Editing a nanobody against a winged helix-turn-helix protein

The target is a winged helix-turn-helix domain-containing protein from an unclassified Viridibacillus.

Target sequence, possibly a single domain of the protein: MKKKIVYMNAGYIYLRILLPLKEFELLFLFATNCEQVFTRDHLLEKIWGLDYEGTERTVDMHIRKIRKSLESLAIPIEIQTLRNIGYRLGERHE

Starting nanobody, numbered sequentially along the chain: QVQLVESGGGLVQPGRSLRLSCAASGYTLKDEIVAWYRQAPGKQRELVASIFSSGSGFYADSVKGRFTISRDNGKNTVYLQMNSLKPEDTAVYYCNVVGINYWGQGTQVTVSS

Computed backbone of the complex, before any changes:
């Protein structure tokens, strides 16, 4: 499984964690577009491509894994769910 | 040994177009995020465009609709097509594989009225 170091440019917080390719790509997309809301269809299309035959649940599964990775680092950011809309990266306030 | 070589910069008038190339050797770009950054004198380096392994491109608001990032895996090369160039686009342009700490010399783009 190919893993990559993630660098985040939200306030120049630099994270060094190893993630599988798709988790890395999702996190990079969020980190470079902080506070932007992405729908699951948009994420599926952009990260997996138009020809991907999986479902939007693939996105949900990867988001769950990224959340665990971020939570273990005790950092002030999180991926937020906007019910029936999608996901965004935002500041964690508690 | 990883090498990324930027090319295609130059001096052009506003409204003209340039195509930048980022050719890689010693490293395969296919499954990588490749990004173009630019740095103007006295400013911080900023992300301009990125291309994901799926082929999808993402752009800074200042270049959206004018610039297009693309990939040719057969040539192990990423391109930045820059249309409708403005003086504000004047900078040294760098390509980078996201997640590795390697930066080339960059290519100068100057848009002068």
């Amino acid at each position: 499984m190919k893993k990559k170091i993630v660098y985040m440019n939200a306030g120049y917080i630099y994270l060094r964690i190893l993630l599988p390719l798709k988790e890395f790509e999702l996190l990079f997309l969020f980190a470079t577009n902080c506070e932007q809301v992405f729908t699951r269809d948009h994420l599926l299309e952009k990260i997996w491509g138009l020809d991907y035959e999986g479902t939007e649940r693939t996105v949900d599964m990867h988001i769950r894994k990224i959340r665990k990775s971020l939570e273990s680092l005790a950092i002030p950011i999180e991926i937020q769910t906007l019910r029936n809309i999608g996901y965004r990266l935002g500041e964690r306030h508690e | 040994q990883v090498q990324l070589v930027e090319s295609g910069g130059g001096l052009v008038q506003p409204g003209r177009s340039l195509r930048l190339s980022c050719a890689a050797s010693g490293y395969t770009l296919k499954d990588e995020i490749v990004a173009w950054y630019r740095q103007a004198p006295g400013k911080q380096r900023e992300l301009v465009a990125s291309i994901f392994s799926s082929g999808s491109g993402f752009y800074a608001d200042s270049v959206k609709g004018r610039f297009t990032i693309s990939r040719d895996n057969g040539k192990n090369t990423v391109y930045l097509q820059m249309n409708s160039l403005k003086p504000e686009d004047t900078a040294v342009y760098y390509c980078n594989v996201v997640g590795i700490n390697y930066w080339g010399q960059g290519t100068q783009v100057t848009v002068s009225s």

All structures and binding effects described here are computer predictions, not measurements.

Problem: With the starting nanobody as the parent sequence, what does the edit Ser54Asn in CDR2 do?

Solution: The design scores about level with the parent sequence, which is retained. Ser54 hydrogen-bonds to the backbone of target Lys46 and rests against target Trp48. Asn keeps that bond and adds one to the backbone of target Ile47, but the Trp48 contact is lost, as is a salt bridge from binder Glu32 to target Lys2. Gains and losses may cancel.

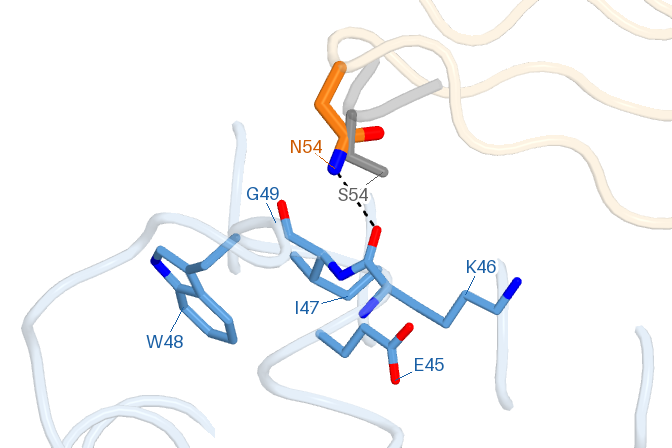
Ser54Asn beside target Lys46, Ile47 and Trp48, with the old side chain gray, the new one orange and target residues blue. Only one of the repeated predictions is pictured each time, with dashes for its possible hydrogen bonds; the discussion ignores those that don't recur across predictions.

Problem: How does Ser53Tyr, one position earlier in CDR2, fare?

Solution: It is expected to reduce affinity sharply and is dropped. Ser53 hydrogen-bonds to target Lys22 and Glu25, and its backbone also bonds to Glu25. With Tyr, the nanobody cannot be placed reliably on the target, perhaps because the ring is too large for this spot.

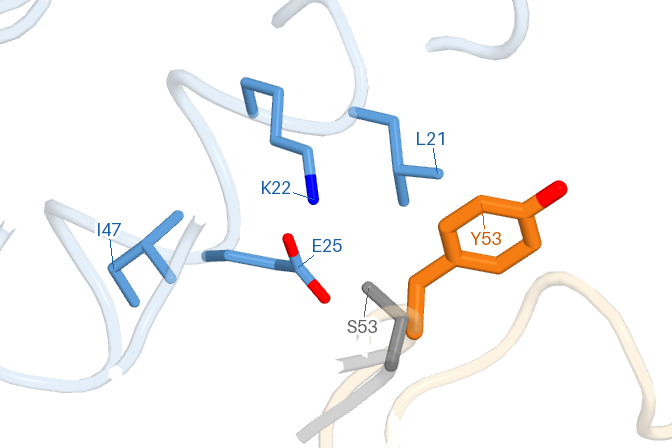
Ser53Tyr with target Leu21, Lys22, Glu25 and Ile47.

Problem: What happens when Asp31Val removes a negative charge from CDR1?

Solution: The design scores far below the parent sequence and is set aside. Asp31 only grazes target Lys2, Lys4 and Leu21, yet Val leaves no trustworthy model of the complex. Such light contacts do not explain the loss, though attraction between Asp and the lysines could matter even without a salt bridge.

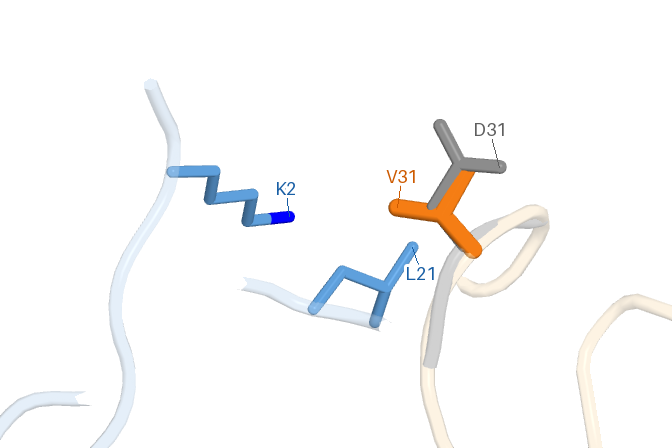
Asp31Val, overlaid on the parent's pose, with target Lys2 and Leu21.

Problem: What is the effect of Phe52Thr, which puts a small polar residue in CDR2?

Solution: A much weaker binder is expected, so Phe stays. Its ring lies against target Glu25, Phe28, Leu29 and Ile47, a largely hydrophobic patch. Thr probably covers too little of that surface, and the binding position becomes uncertain.

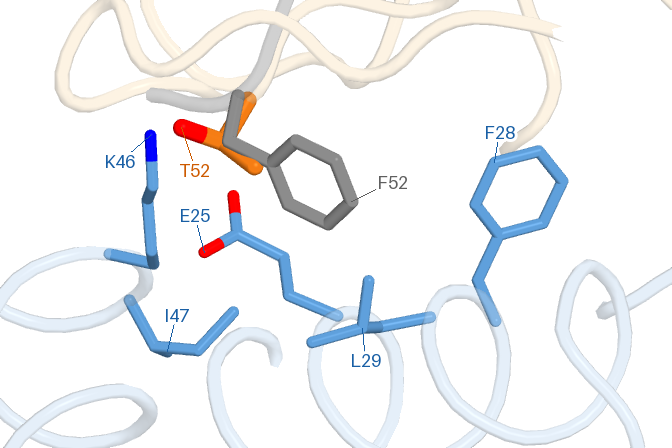
Phe52Thr with target Glu25, Phe28, Leu29 and Ile47.

Problem: How does the design respond to a larger hydrophobic residue in CDR3, Val98Trp?

Solution: It scores well below the parent sequence and goes no further. Val98 sits against target Phe24 and Phe28. Trp might seem a natural partner for these rings, but it yields no dependable complex, which suggests too little room for it.

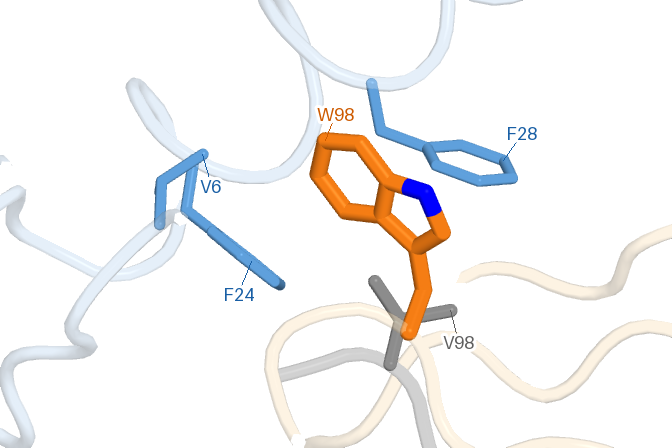
Val98Trp with target Val6, Phe24 and Phe28.

Problem: What follows from Ser53Val in CDR2?

Solution: Expected affinity is essentially unchanged, and Ser is kept. Val gives up the side-chain hydrogen bonds to target Lys22 and Glu25, presses against target Leu21 and Glu25 instead, and preserves the backbone bond to Glu25. The hydroxyl appears replaceable when the substitute is compact.

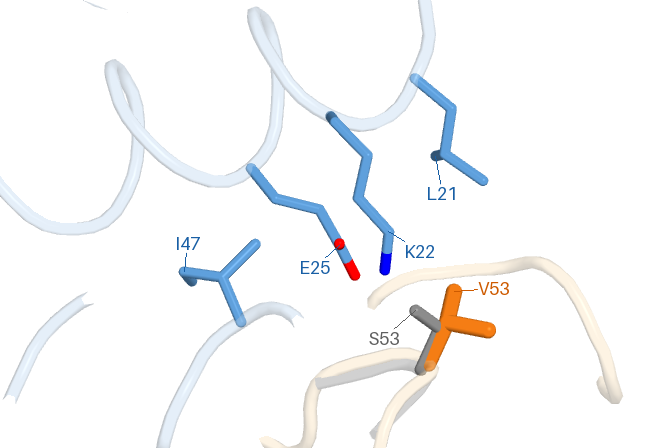
Ser53Val with target Leu21, Lys22, Glu25 and Ile47.

Problem: Where does Ser56Gln, a longer polar residue in CDR2, leave the design?

Solution: It scores about the same as the parent sequence, which stands. Ser56 touches target Lys46 and hydrogen-bonds to its backbone. Gln loses the bond but still lies along Lys46 and reaches target Leu50, apparently an even trade.

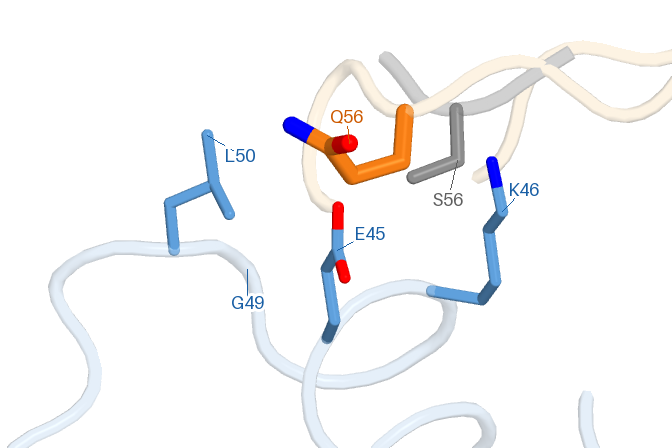
Ser56Gln with target Glu45, Lys46, Gly49 and Leu50.

Problem: What does a positive charge in CDR2, Ser53Arg, bring?

Solution: The edit is expected to reduce affinity greatly and is discarded. Arg could in principle pair with target Glu25, but it would also approach the positive target Lys22, and no reliable arrangement emerges. Since Ser and Val are accepted while Tyr and Arg are not, size is the simplest explanation.

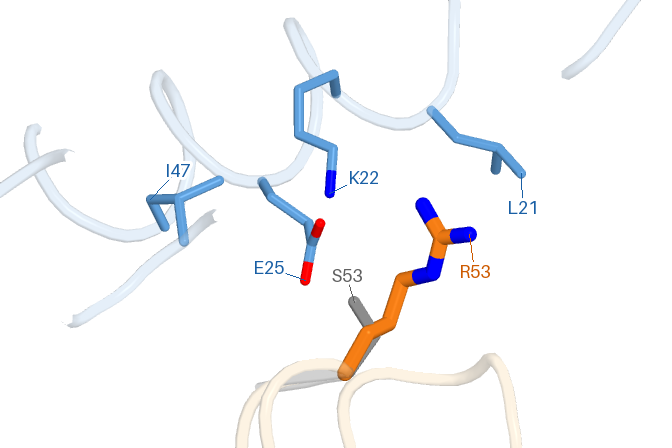
Ser53Arg with target Leu21, Lys22, Glu25 and Ile47.

Problem: How does Ser56Trp in CDR2 compare with the parent sequence?

Solution: It scores far below, and Ser remains. Trp removes the hydroxyl that bonds to the backbone of target Lys46, and the complex can no longer be modelled with confidence. Gln lost that bond at no apparent cost, so the bulky, rigid ring is the likelier cause.

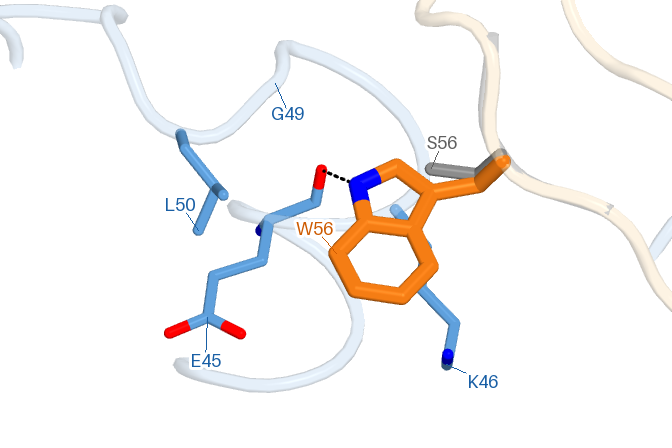
Ser56Trp with target Glu45, Lys46, Gly49 and Leu50.

Problem: What comes of adding an acid to CDR2 with Ser50Glu?

Solution: No real change in affinity is expected, and the edit is not kept. Both Ser and Glu merely brush target Phe28. Elsewhere, binder Asp31 settles against target Leu21, while binder Leu47 loses touch with target Thr32 and binder Val98 with target Phe24. The new charge finds no partner.

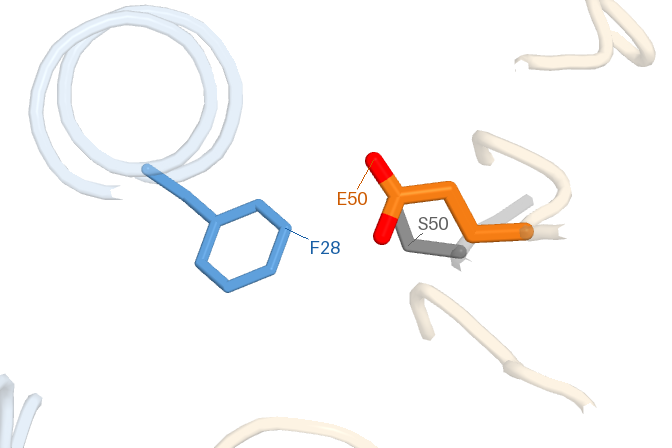
Ser50Glu with target Phe28.

Problem: What is the result of trimming a CDR1 side chain with Asp31Ala?

Solution: The design is expected to be a weaker binder and is dropped. Ala makes only glancing contact with target Lys3 and Leu21. The setback is smaller than with Val, but both edits remove an acid near the target's N-terminal lysines, supporting the idea that the charge is useful.

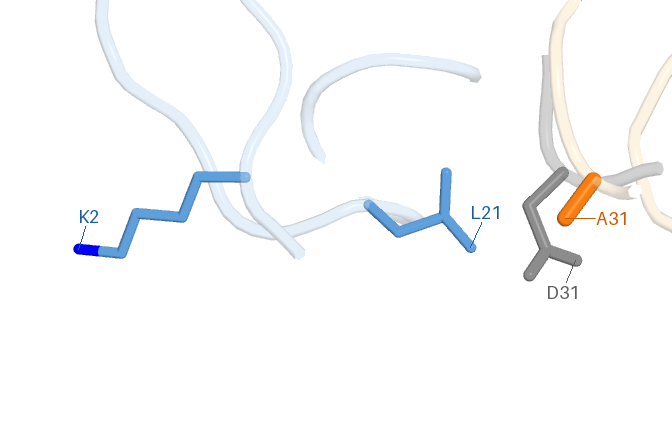
Asp31Ala with target Lys2 and Leu21.

Problem: How does Ile100Glu, an acid in place of a hydrophobic CDR3 residue, turn out?

Solution: It is expected to enhance affinity, and this design becomes the parent sequence. Ile100 has no consistent contact with the target, whereas Glu forms a salt bridge with target Lys4. That lysine already pairs with binder Glu32, so the gain plausibly comes from more negative charge facing a positive patch.

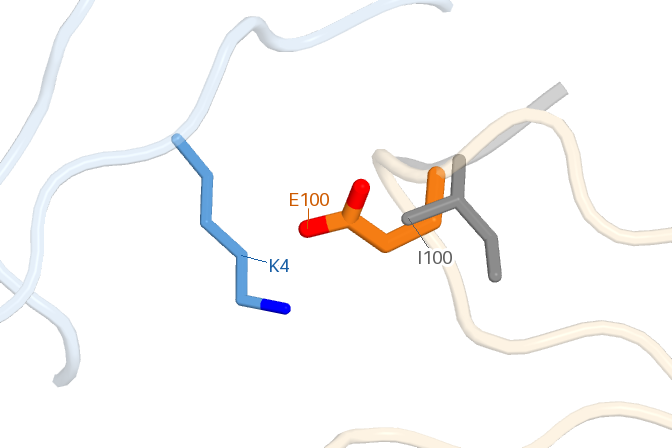
Ile100Glu with target Lys4.

Problem: With Glu100 in place, what does Ser56Asn in CDR2 do?

Solution: The design scores below the parent sequence, so Ser stays. Like Ser, Asn touches target Lys46 and hydrogen-bonds to its backbone, and it adds a bond to the backbone of target Glu45. These contacts do not account for the decline, a reminder that an extra hydrogen bond need not improve a design.

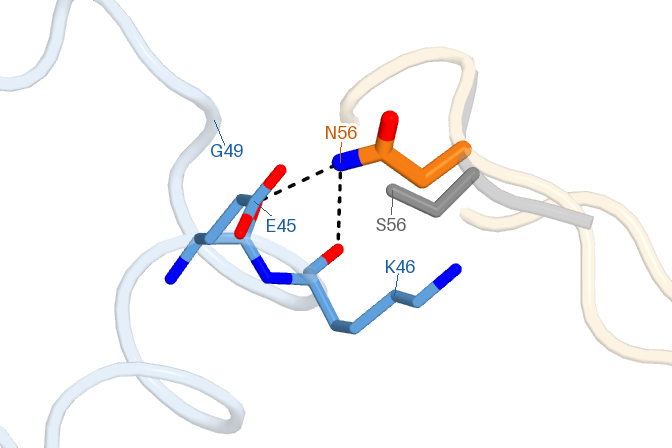
Ser56Asn with target Glu45, Lys46 and Gly49.

Problem: What should we expect from Ile33Arg in CDR1?

Solution: A far weaker binder is predicted, and the edit is rejected. Ile33 nestles against target Phe24, Glu25 and Phe28. Although Glu25 offers an opposite charge, Arg gives no credible placement on the target. A long, charged side chain probably fits poorly against the two aromatic rings.

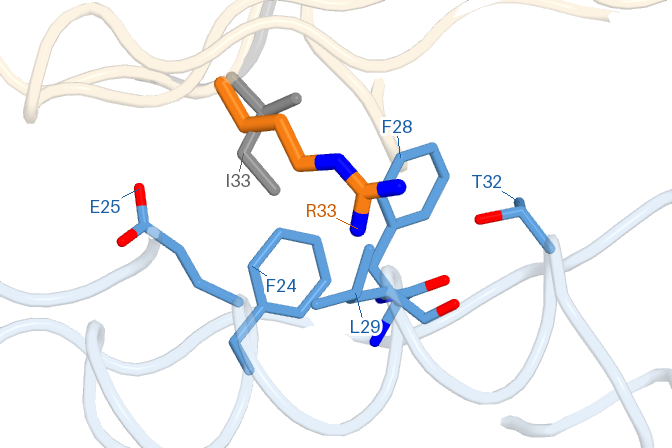
Ile33Arg, overlaid on the parent's pose, with target Phe24, Glu25 and Phe28.

Problem: What happens when Phe52Asp swaps a CDR2 ring for an acid?

Solution: The design scores far below the parent sequence and is abandoned. As with Thr, the binding position becomes uncertain. Asp likely leaves target Phe28, Leu29 and Ile47 poorly covered, and it may also be repelled by target Glu25.

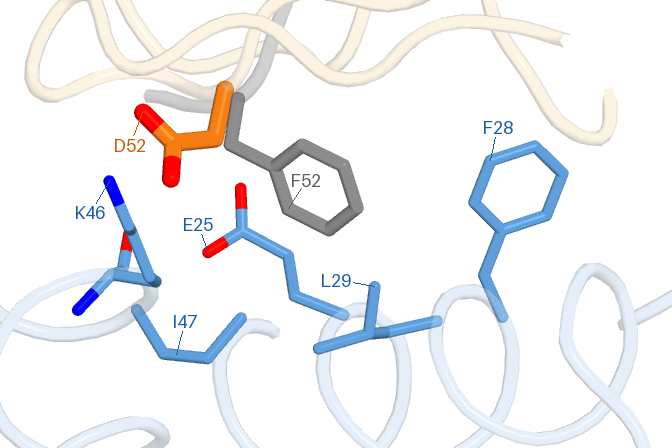
Phe52Asp, overlaid on the parent's pose, with target Glu25, Phe28, Leu29 and Ile47.

Problem: And what happens with the same swap further along CDR2, Phe58Asp?

Solution: This edit is expected to enhance affinity greatly and joins Glu100 in the new parent sequence. Phe58 rests against target Leu29 and Lys46. Asp keeps the Leu29 contact, hydrogen-bonds to target Asn33 and forms a salt bridge with Lys46.

The neighboring binder residues gain too: Ser54 meets target Trp48, Ser56 bonds to the backbone of target Glu45, and the Gly57 backbone bonds to target Lys46. Unlike position 52, this site offers a polar and a positive partner, which probably explains why an acid suits it.

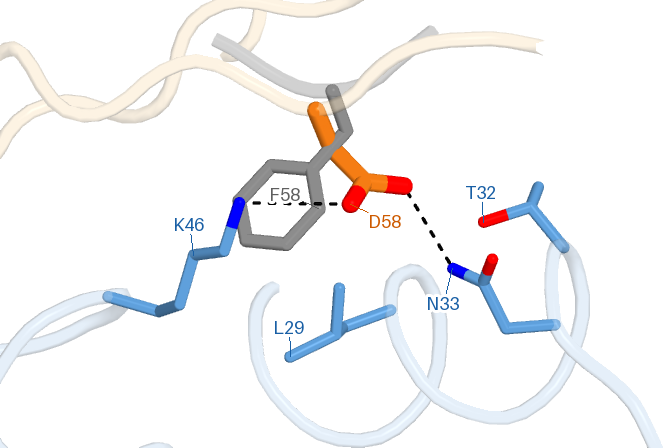
Phe58Asp with target Leu29, Thr32, Asn33 and Lys46.

Problem: How does removing a CDR1 ring with Tyr27Ala affect the design?

Solution: Expected affinity stays about the same, and Tyr is retained. Neither residue makes lasting contact with the target, so the ring seems to contribute little to this interface.

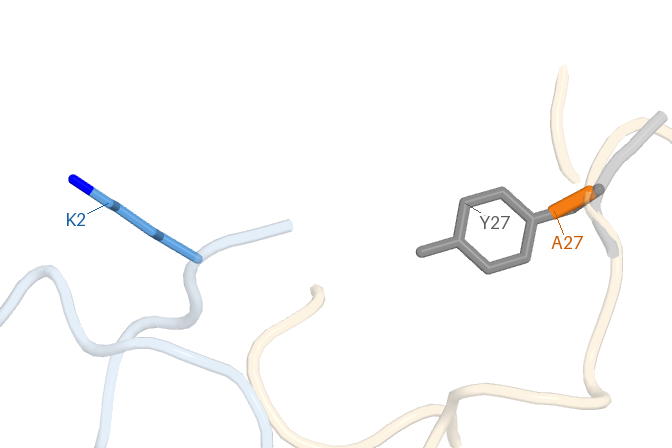
Tyr27Ala with target Lys2.

Problem: What does an uncharged amide in CDR2, Phe52Gln, do to the design?

Solution: It is expected to be a much weaker binder, and Phe is kept. Gln touches only target Ile47, giving up Glu25, Phe28 and Leu29. Binder Ser50 now meets target Phe28, but binder Ser53 loses its backbone bond to target Glu25, Ser54 its contact with target Trp48, and Ser56 its bond to target Glu45. The ring appears both to cover the hydrophobic patch and to hold the loop in position.

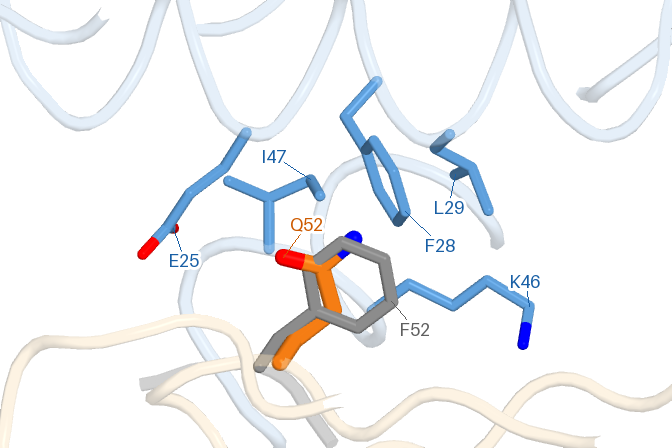
Phe52Gln with target Glu25, Phe28, Leu29 and Ile47.

Problem: What is the effect of deleting a CDR2 side chain with Ser56Gly?

Solution: The design scores on a par with the parent sequence, which is unchanged. Gly loses the hydrogen bond to the backbone of target Glu45 and only skims target Lys46. Ser56's contacts thus seem dispensable, even though Asn and Trp were unfavorable replacements.

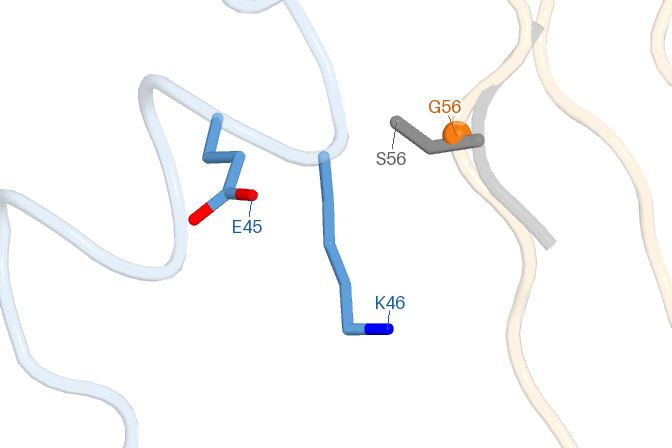
Ser56Gly with target Glu45 and Lys46.

The best design overall carries Phe58Asp and Ile100Glu. It scores far above the starting nanobody, and its interface is predicted with confidence. The salt bridge from binder Glu100 to target Lys4 is not among the contacts of the final model, so that pairing is less certain than those of Asp58.

Final sequence: QVQLVESGGGLVQPGRSLRLSCAASGYTLKDEIVAWYRQAPGKQRELVASIFSSGSGDYADSVKGRFTISRDNGKNTVYLQMNSLKPEDTAVYYCNVVGENYWGQGTQVTVSS

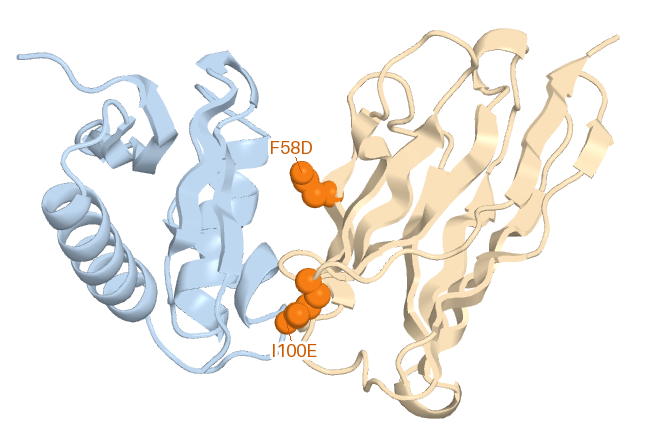
The whole final complex, with the target pale blue, the binder pale orange and side chains that differ from the start as orange spheres.

For this target, the predictions favor a hydrophobic center flanked by acids. Binder Phe52, Ile33 and Val98 together cover target Phe24, Phe28, Leu29 and Ile47, with framework Leu47 against target Thr32. Position 52 appears to need a large hydrophobic side chain, while 33 and 98 are best left as modest aliphatic residues. Position 53, beside target Glu25, suits a compact residue such as Ser or Val. On one flank, the predictions favor Asp58 facing target Lys46 and Asn33. On the other, they favor Asp31, Glu32 and Glu100 near target Lys2 and Lys4.

The changes predicted to hurt are polar or charged replacements for Phe52, Arg at 33, Tyr or Arg at 53, Trp at 56 or 98, Asn at 56 and loss of the acid at 31. Added negative charge is predicted to help where a target lysine is within reach to pair with it.